Substitutions in a nanobody against a bacterial GIY-YIG domain-containing protein

The target was a bacterial GIY-YIG domain-containing protein.

Target sequence: MKVFVYIVKCVDNSLYTGISKNLKNRLWQHNNSKLVAKSLRGKLPVVLVYSETHKTMGEALKRESEIKSWRREKKLKLINSLH

Starting nanobody, numbered sequentially along the chain: QVQLQESGGGLVQAGGSLRLSCAASERTISMVIAGWYRQAPGKEREFVATIWENGSTNYADSVKGRFTISRDNAKNTVYLQMNSLKPEDTAVYYCAANIEISDNIRAYWGQGTQVTVSS

All structures and binding outcomes described here were computed, not measured.

1. The first variant changed alanine 107 to arginine in the binder's CDR3, where the alanine had rested against target Val49. With this substitution, the predicted verdict for binding was a large impairment relative to the starting design. No reliable bound arrangement emerged, possibly because a long, charged side chain fitted poorly against this nonpolar spot.

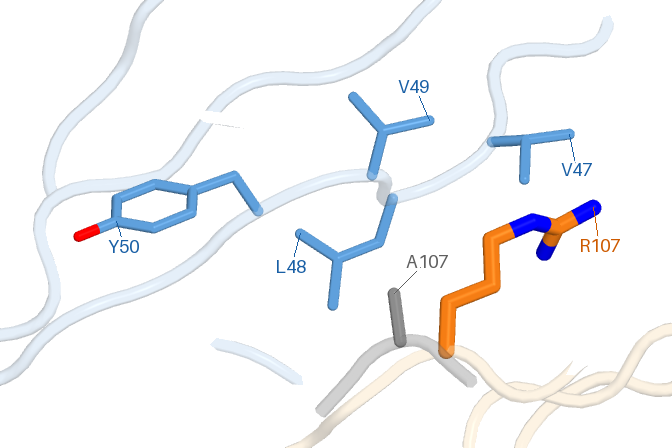
Alanine 107 to arginine, with the old side chain in gray, the new one in orange and target Val47, Leu48, Val49 and Tyr50 in blue. These views use one predicted model apiece and draw its polar contacts as dashes; only those that persist from model to model count as bonds in the text.

2. Serine 102 to threonine altered a CDR3 residue that only grazed target Lys2. The binder carrying it was predicted to roughly match the starting design, which was retained. Thr102 made no persistent target contact, and binder Phe47 lost its contact with target Val11. Position 102 seemed too peripheral for an extra methyl group to matter.

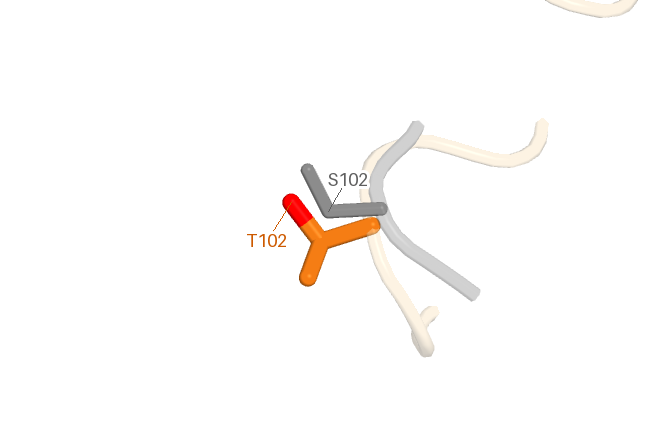
Serine 102 to threonine, with no target residue near enough to be drawn.

3. Asparagine 98 to serine shortened a CDR3 side chain that lay against target Leu48 and hydrogen-bonded to its backbone. When serine was put in, predicted affinity held about level, and Asn98 was kept. Ser98 scarcely reached Leu48, and binder Glu44 lost its hydrogen bond to target Asn13. Two gains may have compensated: a backbone hydrogen bond from binder Asp103 to target Lys2, and contact between binder Ile105 and target Lys24.

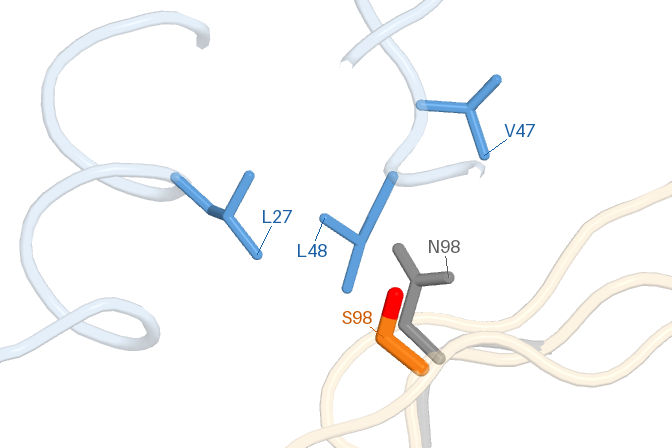
Asparagine 98 to serine, beside target Leu27, Val47 and Leu48.

4. Isoleucine 105 to proline replaced a CDR3 residue that touched target Leu23 and formed a backbone hydrogen bond to target Ser51. The computed result was a severe impairment of binding, and the variant could not be placed with confidence. Proline lacks a backbone amide hydrogen and has a shorter reach, so it may have disrupted both interactions.

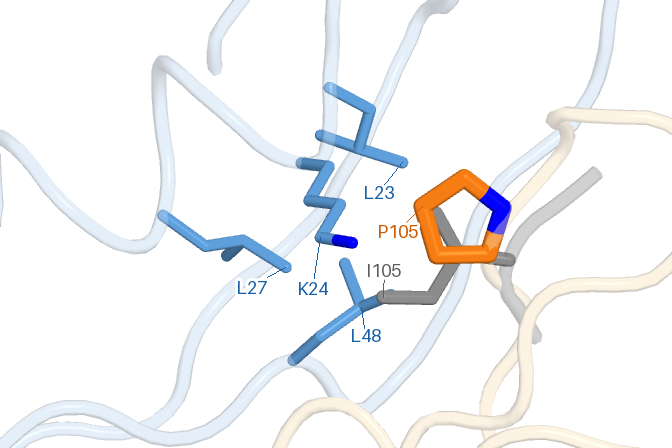
Isoleucine 105 to proline, near target Leu23, Lys24, Leu27 and Leu48.

5. Isoleucine 33 to leucine moved the branch point of a CDR1 side chain that contacted target Leu27. This variant outperformed the starting design in predicted binding and became the best design so far. Leu33 lay against target Val47 instead. Since the two residues are equal in size and similarly hydrophobic, the gain probably came from a better-fitting shape.

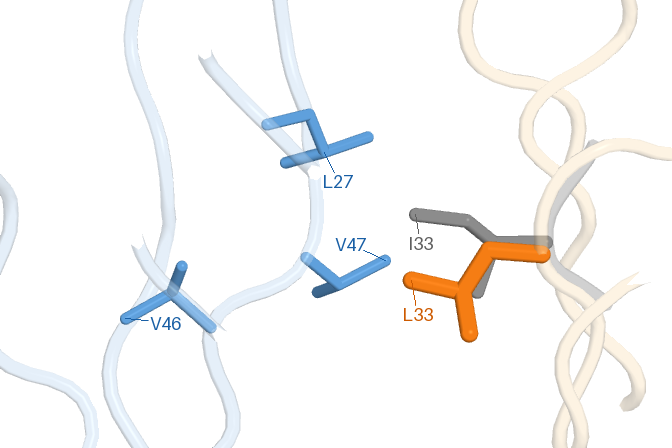
Isoleucine 33 to leucine, with target Leu27, Val46 and Val47.

6. Isoleucine 105 to tyrosine was made in the Leu33 design, where Ile105 touched target Leu23 and Leu48 and retained its backbone bond to Ser51. When tyrosine went in, predicted affinity fell sharply. Tyr105 kept those contacts and added target Lys24 and Leu27, while binder Arg45 lost a backbone hydrogen bond to target Asn13. The ring may have been too bulky to let the binder seat properly, despite touching more of the target.

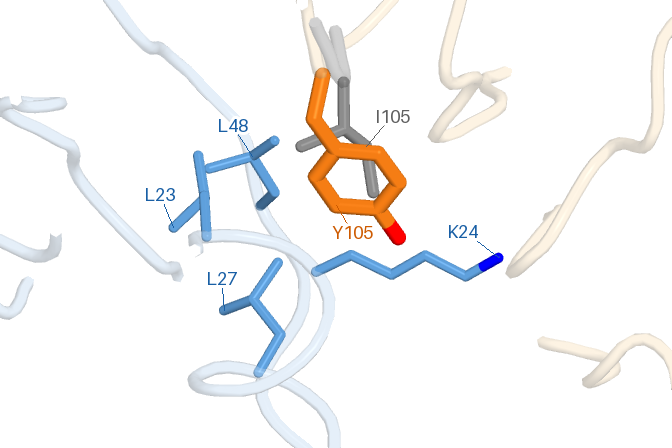
Isoleucine 105 to tyrosine, among target Leu23, Lys24, Leu27 and Leu48.

7. Asparagine 104 to isoleucine removed a CDR3 amide that hydrogen-bonded to target Lys2. The predicted verdict was essentially no change, and the substitution was not carried forward. Ile104 only brushed target Lys2 and Phe4, suggesting that the hydrogen bond had contributed little.

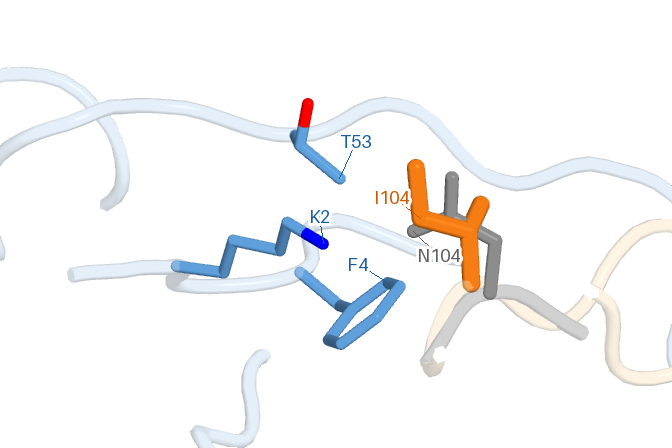
Asparagine 104 to isoleucine, near target Lys2, Phe4 and Thr53.

8. Glutamate 53 to tryptophan replaced a CDR2 residue that formed a salt bridge with target Lys24. The binder carrying it was predicted to underperform the best design so far. Trp53 lay against target Lys24, Asn25 and Trp28, and the binder shifted. Its Ser56, Asn58 and Asn104 gained hydrogen bonds to target Trp28, Asn32 and the Ser51 backbone, respectively. However, binder Leu33 and Tyr37 left target Val47, and binder Arg45 lost its bond to target Asn13. These losses and the missing salt bridge apparently outweighed the gains.

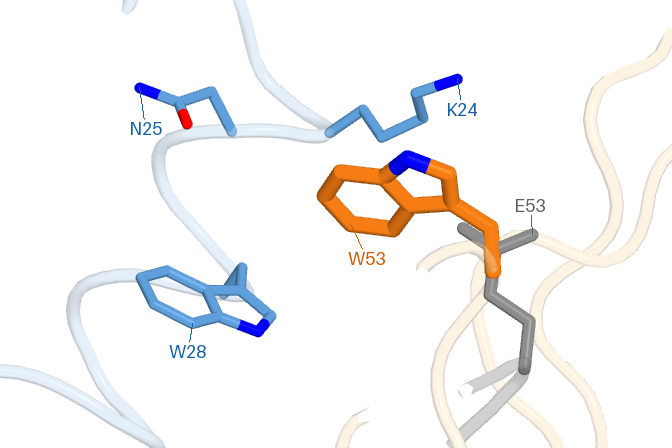
Glutamate 53 to tryptophan, beside target Lys24, Asn25 and Trp28.

9. Asparagine 98 to tryptophan enlarged the binder residue that touched target Leu48 and bonded to its backbone. With tryptophan in place, predicted affinity dropped steeply, and no dependable binding geometry was found. Given that serine had been tolerated, a lack of room for the indole ring was a likelier cause than the loss of the amide.

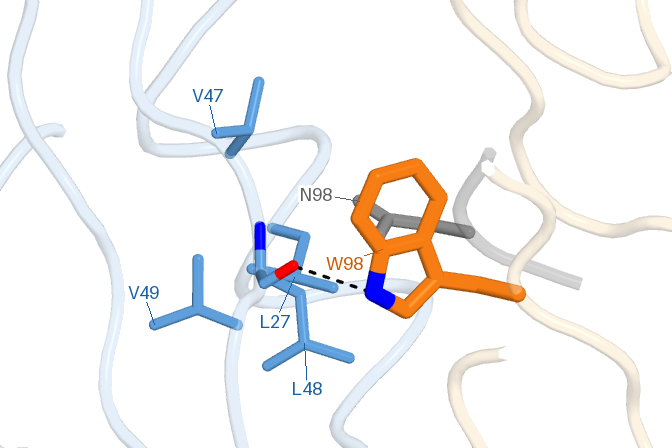
Asparagine 98 to tryptophan, with target Leu27, Val47, Leu48 and Val49.

10. Isoleucine 105 to histidine put an imidazole ring where the binder met target Leu23, Leu48 and Ser51. The modelled effect on binding was a large impairment. The complex could not be predicted reliably, but a flat, polar ring was plausibly a poor partner for the two target leucines.

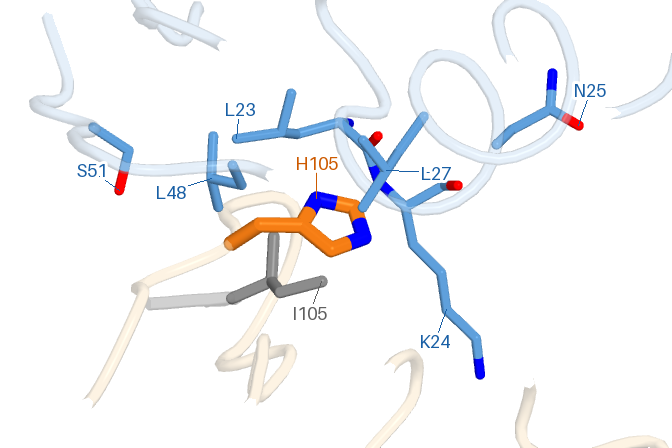
Isoleucine 105 to histidine, overlaid on the earlier design's pose, near target Leu23, Lys24, Leu27, Leu48 and Ser51.

11. Isoleucine 105 to serine placed a small hydroxyl side chain at the same site, beside target Leu23 and Leu48. This variant was predicted to fall far short of the best design so far, and its placement on the target was uncertain. Serine probably left the hydrophobic space unfilled, so avoiding bulk was not enough here.

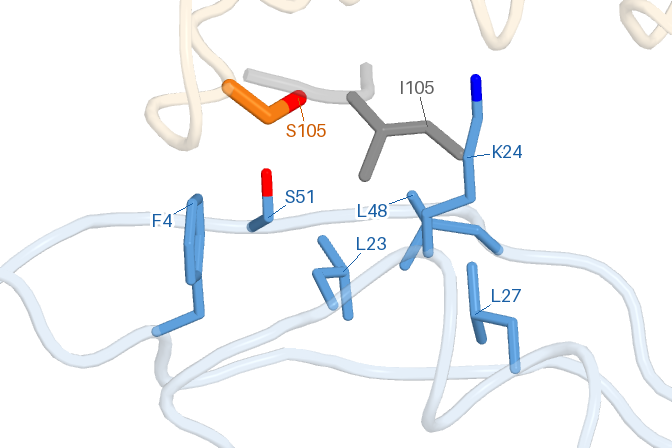
Isoleucine 105 to serine, with target Phe4, Leu23, Lys24, Leu27, Leu48 and Ser51.

12. Tryptophan 52 to asparagine removed a CDR2 ring that spanned the target's helical residues Leu27, Trp28 and Asn31. When asparagine was introduced, computed affinity fell greatly, and no convincing complex was obtained. A small amide presumably could not replace the broad packing surface of the indole.

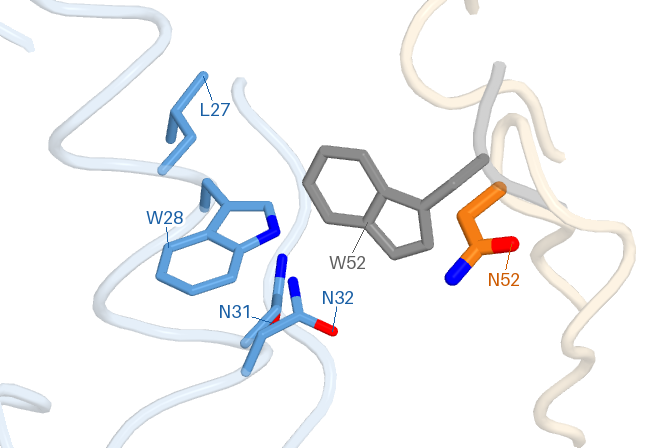
Tryptophan 52 to asparagine, beside target Leu27, Trp28, Asn31 and Asn32.

13. Alanine 107 to proline changed the CDR3 residue resting on target Val49. The predicted verdict was an improvement, and the design with Leu33 and Pro107 became the best so far. Pro107 contacted both Leu48 and Val49 on the target strand. Its compact ring likely added nonpolar packing and may also have stiffened the loop.

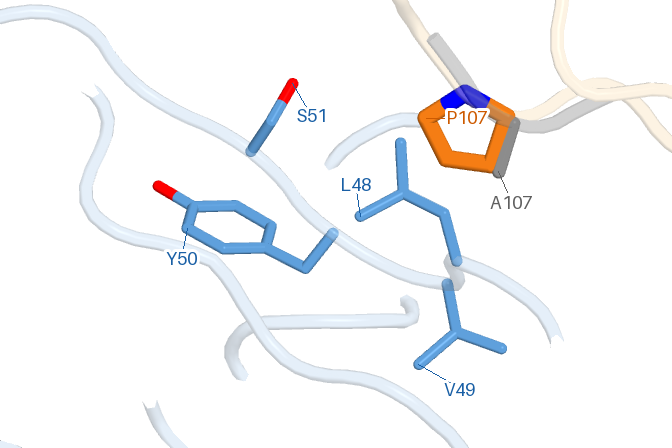
Alanine 107 to proline, along target Leu48, Val49, Tyr50 and Ser51.

14. Proline 107 to serine exchanged that ring, which lay on target Leu48 and Val49, for a small polar group. The resulting binder underperformed the best design so far in predicted binding. Ser107 still touched Val49 and hydrogen-bonded to the Leu48 backbone, but this bond apparently did not make up for proline's packing or rigidity.

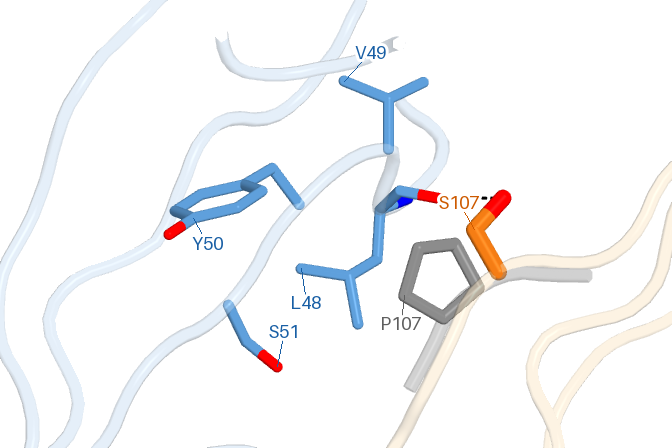
Proline 107 to serine, along target Leu48, Val49, Tyr50 and Ser51.

15. Leucine 33 to isoleucine restored the original CDR1 residue where leucine had contacted target Val47. When isoleucine was put back, predicted affinity fell. Ile33 again touched target Leu27 in place of Val47, supporting the inference that leucine's shape suited this site, with or without binder Pro107.

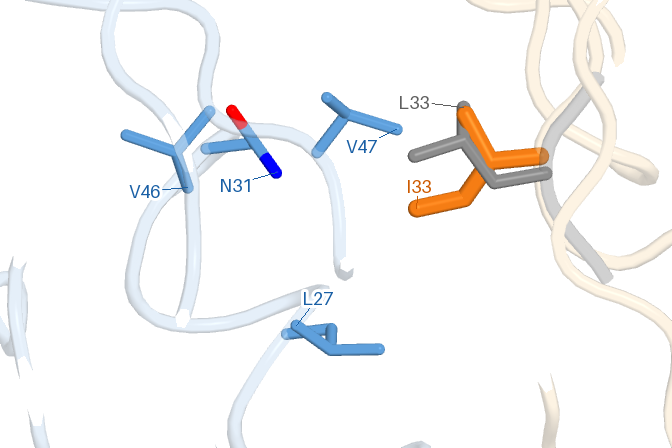
Leucine 33 to isoleucine, near target Leu27, Asn31, Val46 and Val47.

16. Isoleucine 105 to leucine rearranged the binder residue that touched target Leu23 and Leu48 and made a backbone bond to Ser51. The computed result was a large improvement in binding, and Leu105 joined Leu33 and Pro107 in the best design so far. Its partners were unchanged, so the contacts did not explain the gain. Branching farther from the backbone may have allowed a less strained fit.

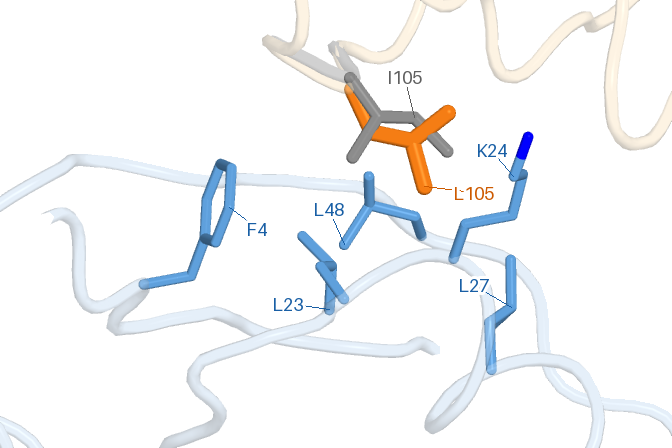
Isoleucine 105 to leucine, among target Phe4, Leu23, Lys24, Leu27 and Leu48.

17. Valine 32 to tryptophan enlarged a CDR1 side chain that sat against target Lys24. The binder carrying it was predicted to bind far less well than the best design so far. Trp32 touched target Lys24 and Leu27, and binder Glu100 gained packing against Lys24. Meanwhile, binder Leu33 and Trp52 lost contact with target Val47 and Leu27, respectively, and binder Glu53 lost its salt bridge to Lys24. The ring seemed to have crowded out its neighbors.

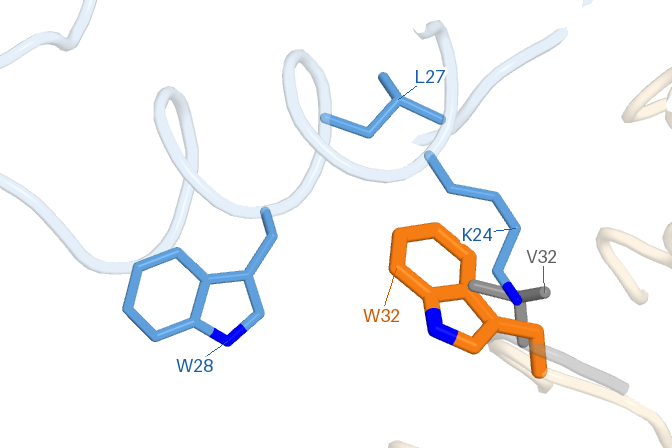
Valine 32 to tryptophan, beside target Lys24, Leu27 and Trp28.

18. Leucine 105 to tryptophan placed an indole at the binder position contacting target Leu23, Leu48 and Ser51. When it was introduced, predicted affinity declined sharply. Trp105 touched target Leu23, Lys24 and Leu27 but gave up Leu48 and the backbone bond to Ser51, probably because it was too large for the site. A salt bridge gained between binder Glu44 and target Arg72 evidently did not compensate.

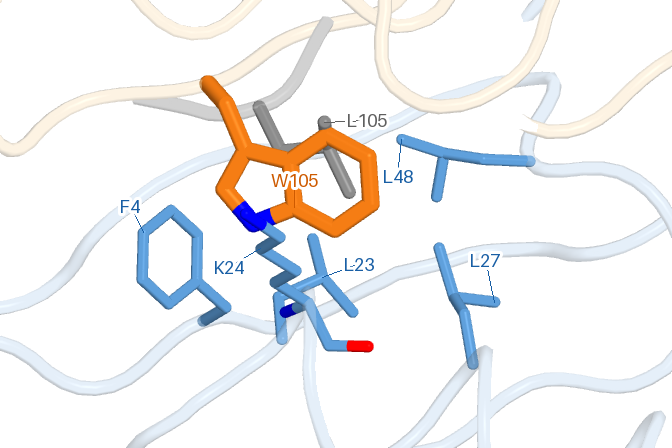
Leucine 105 to tryptophan, among target Phe4, Leu23, Lys24, Leu27 and Leu48.

19. Valine 32 to leucine added one carbon to the binder side chain lying against target Lys24. The predicted verdict for binding was impairment. Leu32 still touched Lys24, but binder Glu53 lost its salt bridge to that lysine, as it had with Trp32. Even modest extra bulk here appeared to disturb the charge pair.

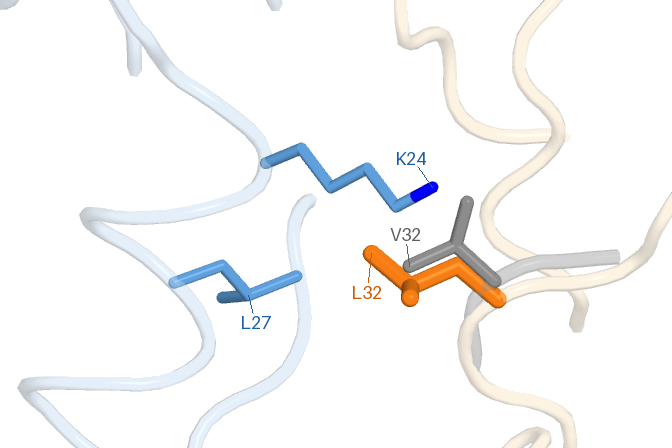
Valine 32 to leucine, beside target Lys24 and Leu27.

The best design overall combined isoleucine 33 to leucine, isoleucine 105 to leucine and alanine 107 to proline. It was predicted to bind far better than the starting nanobody, and its interface was modelled with confidence.

Final sequence: QVQLQESGGGLVQAGGSLRLSCAASERTISMVLAGWYRQAPGKEREFVATIWENGSTNYADSVKGRFTISRDNAKNTVYLQMNSLKPEDTAVYYCAANIEISDNLRPYWGQGTQVTVSS

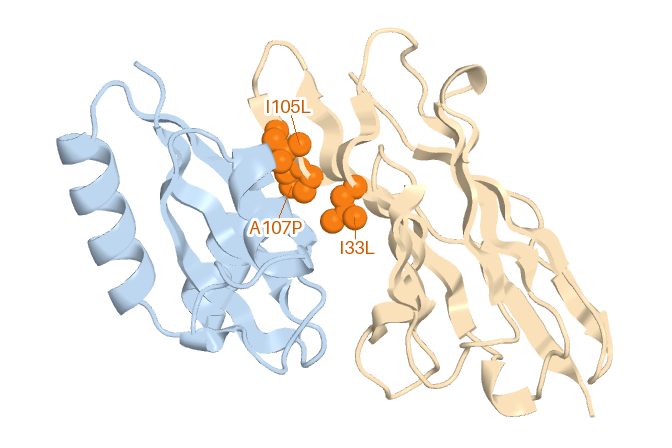
The final complex, with the target in pale blue, the binder in pale orange and side chains that differ from the start as orange spheres.

Overall, the predictions favored closely fitting nonpolar side chains against the target's helical Leu23, Leu27 and Trp28 and its strand from Val47 to Val49. Binder position 105 did best with leucine, which touched target Leu23 and Leu48 while keeping the backbone bond to Ser51. Leucine at 33, proline at 107 and tryptophan at 52 were preferred for the surrounding packing. At target Lys24, the models favored keeping the salt bridge from binder Glu53, alongside that from Glu100, with a small valine at 32. Binder Tyr37, Phe47 and Glu100 all contacted the target but were not varied, while Ser98, Thr102 and Ile104 were each tolerated without benefit.

The predictions argued against aromatic, polar or proline residues at 105, arginine or serine at 107, a small polar residue at 52, tryptophan at 53 or 98, and extra bulk at 32. Added contacts brought no predicted advantage when they displaced existing packing or the Glu53 salt bridge.